Researcher: The target is a helix-turn-helix transcriptional regulator from a Deltaproteobacteria bacterium, possibly just one domain of it.

Target sequence: MTAFEGVPPIHRLFGIRLIGLRHAAGLTQAALAAKAGLDPDDLARLEAGVGEPTIETVAVLAEALNVRPVELVRDDEDPAKILGDLLKRVSPEQRKEMIAAIEATLGARGKGKN

Starting minibinder, 89 residues: MSKKERRRRRRLLLRVIRKVERILASVSPSLGERFAGILRYYEAEGAEKAAKAAEAAGGEGAEKAADEVYIEMLEQFLQGTLNELKKLA

Backbone model:
């Protein structure tokens, strides 16, 4: 958490959790939507953090994912820690490539490439 | 910054973000999708702040104020990503 950012609305964390749990279950968006009885476009919006899930939507998704509803609605996870967990999965060489690219861009403030 | 400079800066920042996403996706599509989800999380926060900044500035200053908030959000997202990467190095 940074001082720049306020407390996010719970539905935005819902989307991040939904994506993670769906992949843990080995499901595509289309497969999860079908299993939960949801419109695929509605599921895509929820994963993008658009809109607020209803209690019924949380229940059908939890059942389809074989998790407790609390796993979808928790508000105690830090997006930065999730990001760190993702970054652990790339090779040291890939991490060096990312670092170099980011540093070059942040260090080039106001100069730009032409 | 001028409008041209803001467009260029935004483009450069997004290009690096897409590079990070592509590297993650090369390991697995799941990692790419989850990274994009985290970016969308910060973009939603940034959009709210940008709208407030545009409203406060009003008139001719609204677009510039919104652009600068969005650019700052992208820079802070990349700085946070960099911080996490350096912890793992």

Where does the binder sit?

Modeller: On a mostly helical surface, where hydrophobic target residues such as L83, L87, M98 and I102 lie among charged ones such as R22, E97 and E103. All structures and outcomes here are computed, not measured, and reflect how a prediction rates each variant's interface. Mutations are in the binder, and each variant is built on and compared with the incumbent, the best design so far.

Researcher: Does R9W favour binding or disfavour it?

Modeller: Neither, the prediction suggests. In helix 1, arginine hydrogen-bonds to the backbone of target T105 but sits near the like charge of target R109. Tryptophan rests against both, so losing the bond may offset removing the repulsion.

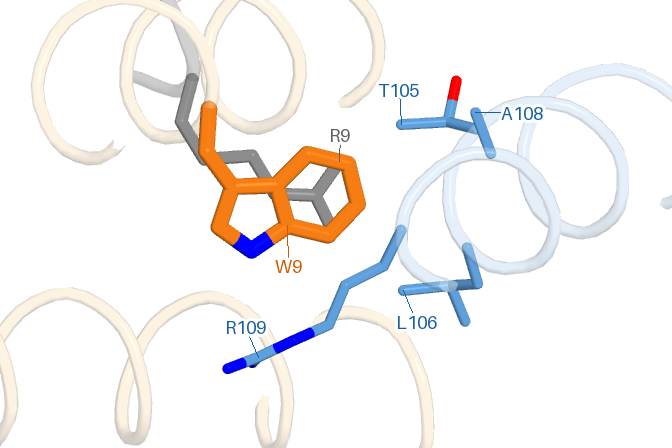
R9W beside target T105 and R109, with the old side chain gray, the new one orange and target residues blue. Each close-up shows one of several predicted models, with close polar atoms joined by dashes; the description keeps to bonds found in a majority of the models.

Researcher: R9W, V20I and R34E together would impair recognition of the target. True?

Modeller: Not true; predicted recognition stays steady. Binder I20 meets target M98 and I102 just as valine does. In helix 2, E34 keeps arginine's contacts with target I19 and L86 but not G20.

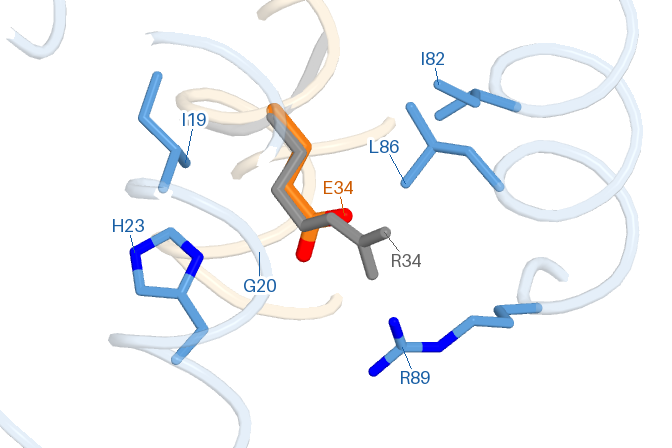
R34E with target I19, G20 and L86.

Researcher: Do L12H, Y42N and E72F improve binding?

Modeller: No, they are roughly neutral as modelled. Histidine gains a hydrogen bond to target T105, while asparagine gives up tyrosine's contact with target P79, possibly an even trade. Binder position 72 makes no lasting contact either way.

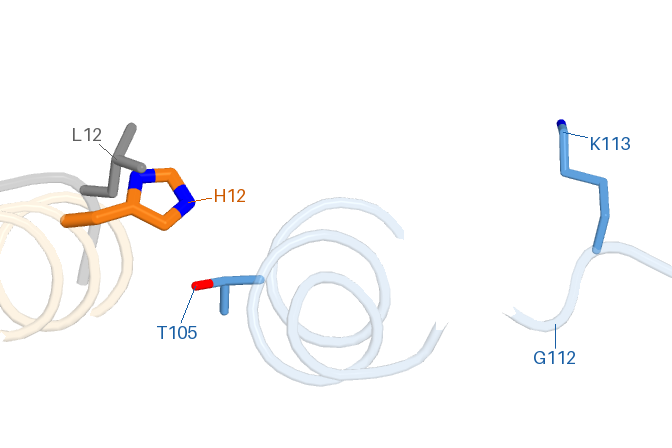
L12H near target T105.

Researcher: What do Y42F, E84Y and L88Q do to affinity?

Modeller: Nothing meaningful; predicted affinity holds steady. Phenylalanine still lies against target P79. In helix 3, the new tyrosine and glutamine hydrogen-bond to the target backbone at A80 and G84 respectively, but leucine's contacts with target L87 and R95 disappear.

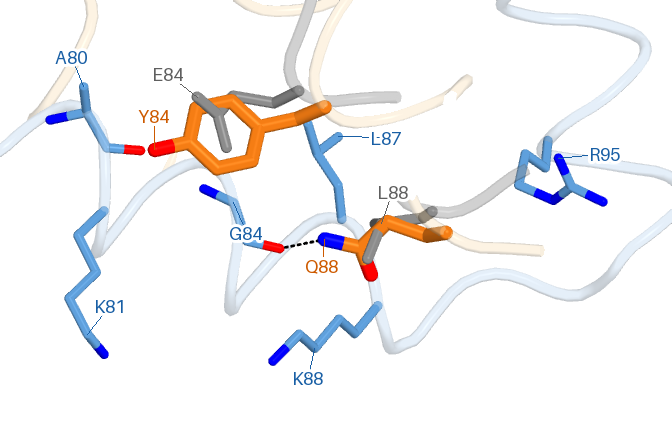
L88Q and E84Y with target A80, G84, L87 and K88.

Researcher: How do L24I, L31Y and L88F alter recognition?

Modeller: Computed recognition is unchanged. Isoleucine keeps target L87 but lets go of L86, V90 and M98. Tyrosine picks up target L86 and hydrogen-bonds to R89, perhaps compensating. Binder F88 stays against target K88 and bonds to target R95 through its own backbone.

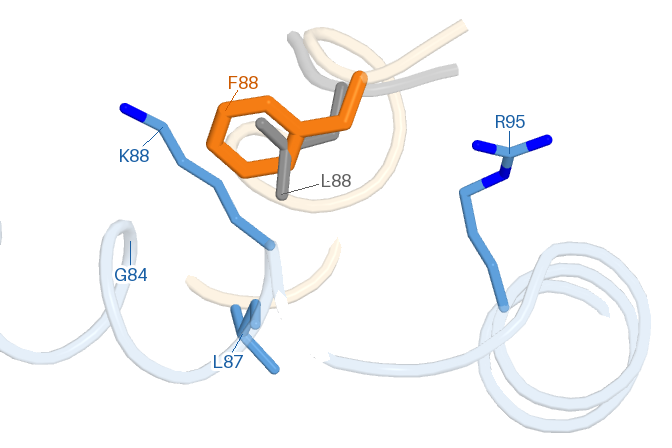
L88F with target L87, K88 and R95.

Researcher: State how L12V, L78M and L85V alter the interaction.

Modeller: They leave the predicted interaction unaltered. Binder position 12 still only grazes target T105. Methionine keeps target I102 but loses L106, and the shorter binder V85 keeps target R95 and I99 but loses L87 and M98. The contacts don't explain why this thinner packing is tolerated.

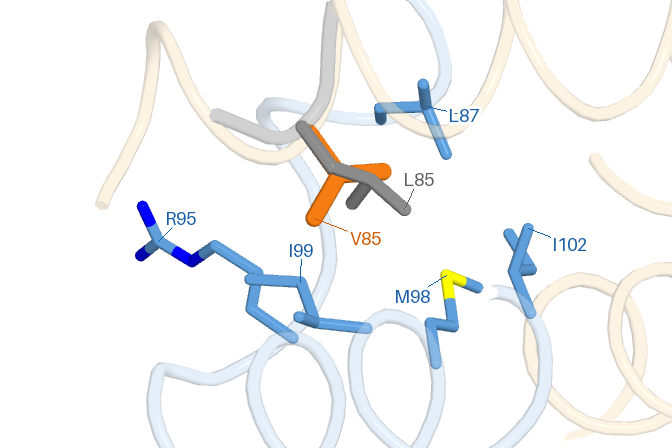
L85V with target L87, R95, M98 and I99.

Researcher: Do L31M, F35L and L88N favour binding or disfavour it?

Modeller: Neither, going by the prediction. Methionine adds target L86 to its contact with R89. Binder L35 only brushes target L83, which phenylalanine rests on, and asparagine retains just target K88. The starting design is still the incumbent.

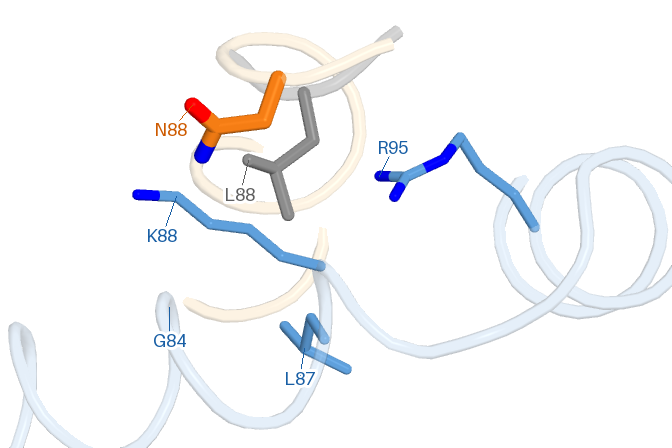
L88N with target L87, K88 and R95.

Researcher: E45A, L78Q and L82F would impair recognition. True?

Modeller: Not true; recognition is expected to stay steady. Glutamine trades contact with target L106 for a hydrogen bond to T105. Phenylalanine covers target I99, I102 and E103 as leucine does, and alanine removes only a glancing contact with target R12.

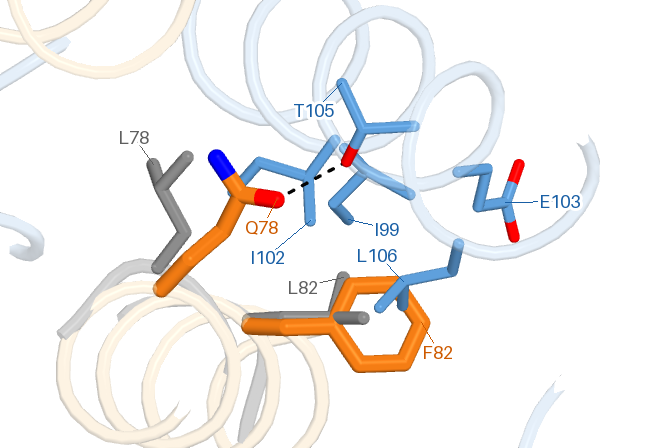
L82F and L78Q with target I99, I102, E103 and T105.

Researcher: Do R34W, K49Y and L85Y improve binding?

Modeller: No, they make predicted binding far worse. Tryptophan reaches target I82 and L83, binder Y49 newly meets target E5, and binder Y85 loses target M98 while hydrogen-bonding to R95. The binder shifts, and its E33 loses a hydrogen bond to target H23. The added bulk may not fit the original arrangement, though no single mutation can be blamed.

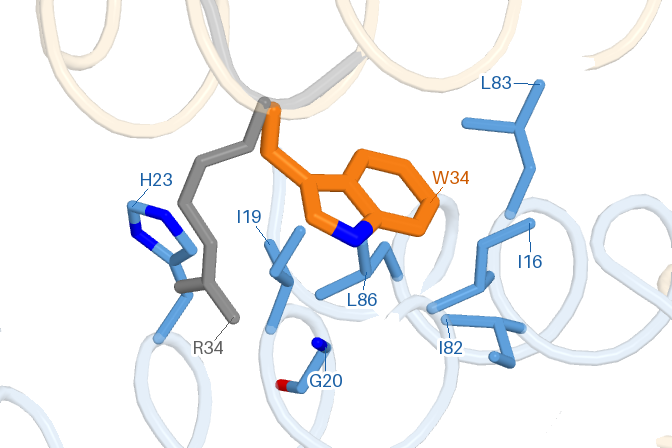
R34W with target I19, I82, L83 and L86, the old binder laid onto the new pose.

Researcher: What do R34L, A44R and K86E do to affinity?

Modeller: Computed affinity holds steady. Leucine sits against hydrophobic target I16, I19 and L86, while binder R44 only skims target R12, which alanine contacts. K86E turns a salt bridge with target E103 into a like-charge pairing, whose cost is either small or masked here.

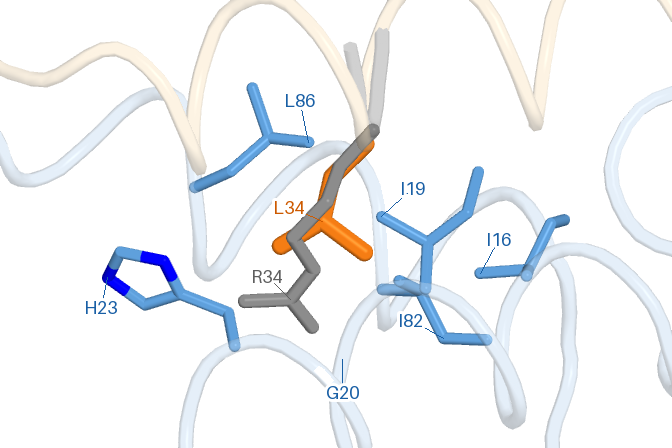
R34L with target I16, I19 and L86.

Researcher: How do R9W, S30Q and G37A alter recognition?

Modeller: Predicted recognition improves, and this variant becomes the incumbent. Tryptophan lies across target T105, L106, A108 and R109. In helix 2, glutamine meets target H23 as serine does, and alanine, like glycine, only grazes target I16 and I19. Since R9W alone is neutral, the gain seems to need one or both of the others. Alanine might steady the helix, but that isn't isolated.

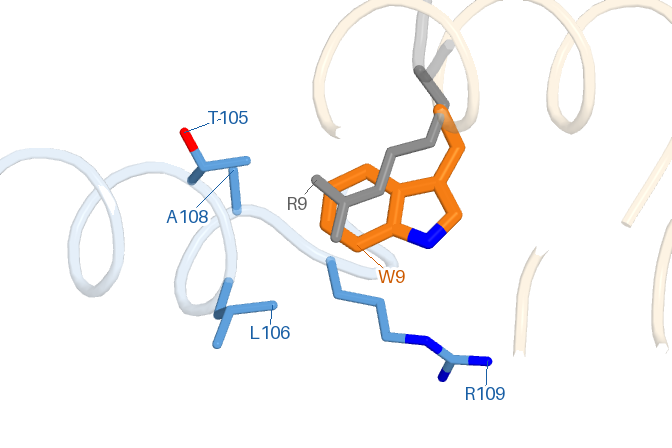
R9W with target T105, L106, A108 and R109.

Researcher: State how I38L alters the interaction.

Modeller: The modelled interaction is diminished. This helix 2 isoleucine rests on target I82 and L83; leucine keeps both and adds target I16 and P79, while binder L24 loses target V90. Touching more residues need not mean a better fit, and isoleucine's branching may suit this spot better.

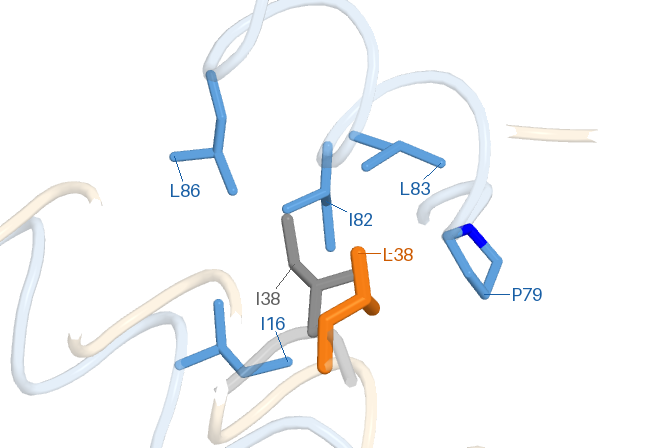
I38L with target I16, P79, I82 and L83.

Researcher: Does E84Q favour binding or disfavour it?

Modeller: It favours predicted binding, and joins R9W, S30Q and G37A in the incumbent. Glutamate in helix 3 hardly reaches target G84 and L87, whereas glutamine hydrogen-bonds to the backbone of target A80 and G84. An amide can donate hydrogen bonds to backbone carbonyls and a carboxylate cannot, which plausibly explains the gain.

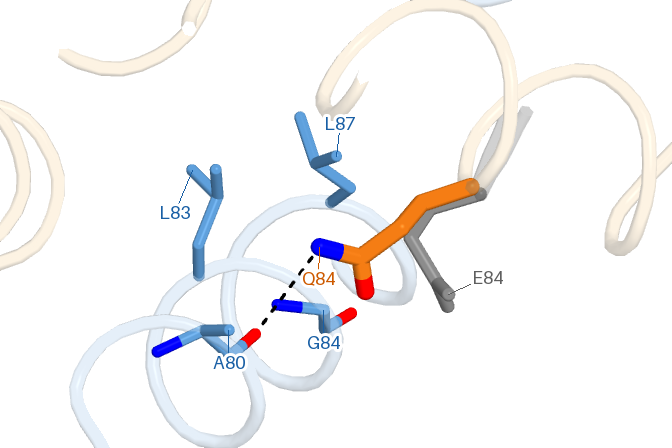
E84Q with target A80, G84 and L87.

Researcher: V20I, R34E and A51E would impair recognition. True?

Modeller: True, recognition is predicted to suffer. Isoleucine preserves the contacts with target M98 and I102, and binder position 51 stays off the interface. In this incumbent, R34 lies against target H23 and L86, and glutamate keeps only the latter. Binder S26 also loses a hydrogen bond to target Q94.

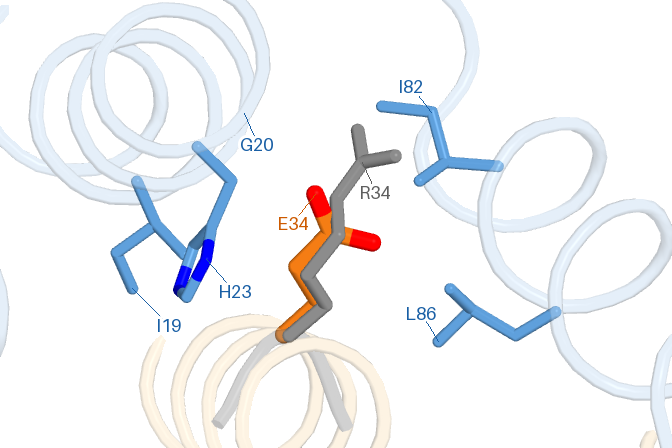
R34E with target H23 and L86.

Researcher: Does R34E alone improve binding?

Modeller: No, it makes computed binding worse. Its contact with target H23 goes again, and binder L24 loses target L86 and M98. Arginine's reach may help span this gap. That seems to depend on context, since R34E and R34L both appear in neutral combinations on the starting design, where arginine doesn't rest on target H23.

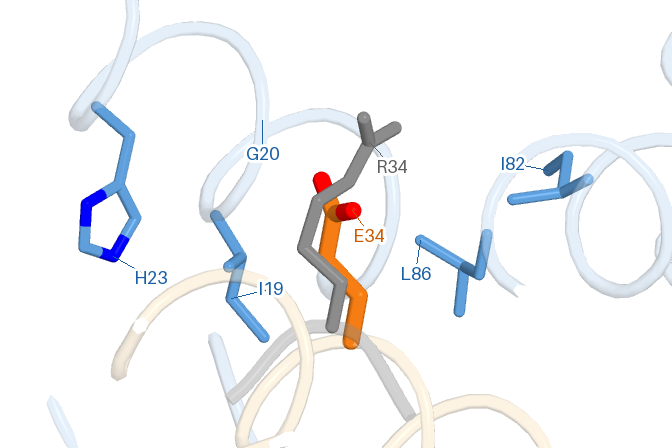
R34E among target I19, H23 and L86.

Researcher: What does Y70R do to affinity?

Modeller: Nothing meaningful; expected affinity holds steady. Neither side chain at this helix 3 position has a lasting contact with the target, which probably explains why such different chemistry is tolerated.

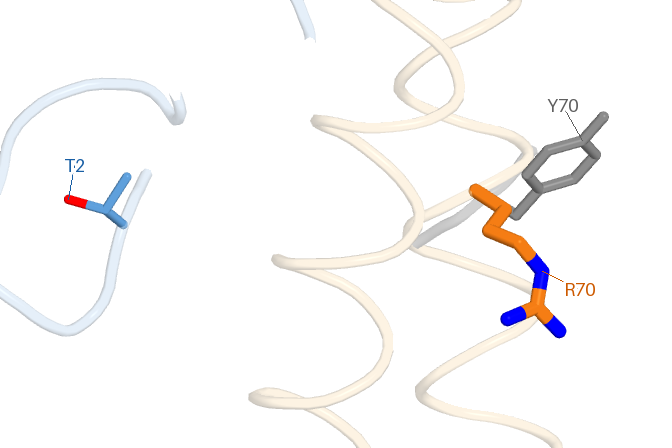
Y70R with target T2.

Researcher: How do L12Q, I23Y and E43Y alter recognition?

Modeller: Predicted recognition worsens greatly. Binder positions 12 and 43 still make little or no contact. Binder Y23 keeps isoleucine's contacts with target Q94, E97 and M98 and adds a hydrogen bond to E97, but binder K19 loses its salt bridge to that glutamate. Tyrosine may displace the lysine, though its effect isn't isolated.

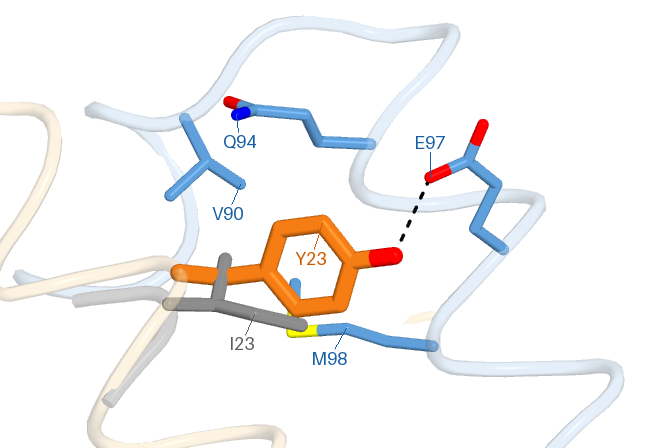
I23Y with target Q94, E97 and M98.

Researcher: State how L24I, R40F and K86H alter the interaction.

Modeller: The computed interaction is diminished. Isoleucine loosens leucine's packing against target L86 and M98, and histidine swaps the salt bridge with target E103 for a hydrogen bond. Where arginine meets target A48, phenylalanine finds a different patch including target I10, I55 and V73. The binder shifts, and its E33 loses target R22 and H23. The ring may draw helix 2 out of place, but any of the three could contribute.

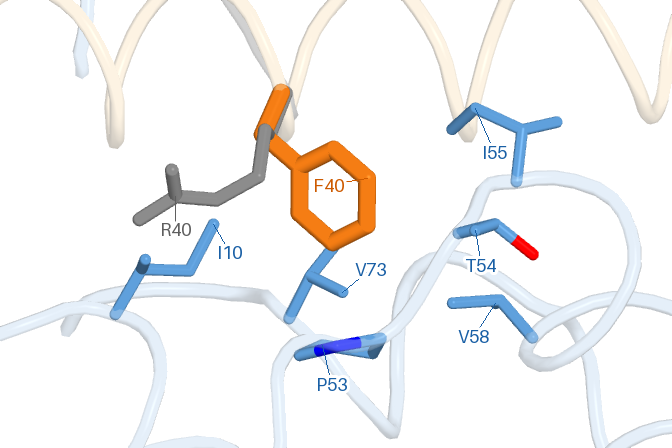
R40F with target I10, P53, I55 and V73, the old binder laid onto the new pose.

Researcher: Which design is best overall?

Modeller: The one carrying R9W, S30Q, G37A and E84Q. Its predicted binding is far better than the starting design's, and its interface is modelled with confidence.

Final sequence: MSKKERRRWRRLLLRVIRKVERILASVSPQLGERFAAILRYYEAEGAEKAAKAAEAAGGEGAEKAADEVYIEMLEQFLQGTLNQLKKLA

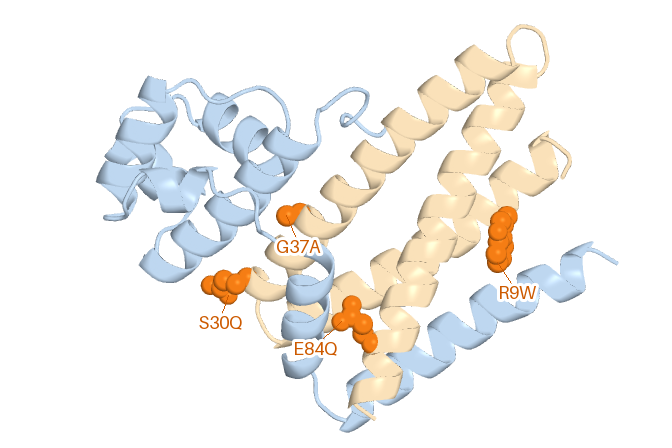
The final complex, with the target pale blue, the binder pale orange and the side chains of R9W, S30Q, G37A and E84Q as orange spheres.

Researcher: What does this target want from a binder?

Modeller: The predictions favour a hydrophobic face spread over all three helices. Binder V16, V20, I23 and L24 cover the area around target M98 and I102, joined by binder L78, L82 and L85. Binder F35 and I38 meet target L83, and binder Y41 and Y42 meet target P79.

Around that core, they favour glutamine at binder position 84 to bond with the target backbone, and a long arginine at 34. Tryptophan at 9, glutamine at 30 and alanine at 37 are supported as a set. The best design also pairs binder K19, E33 and K86 with the opposite charges of target E97, R22 and E103.

They disfavour leucine at binder position 38 and, in the improved design, glutamate at 34. Combinations putting large aromatics at 23, at 40, or at 34 and 85 also fare poorly. Each gains contacts while losing an established polar link, so a new contact should be weighed against what it displaces.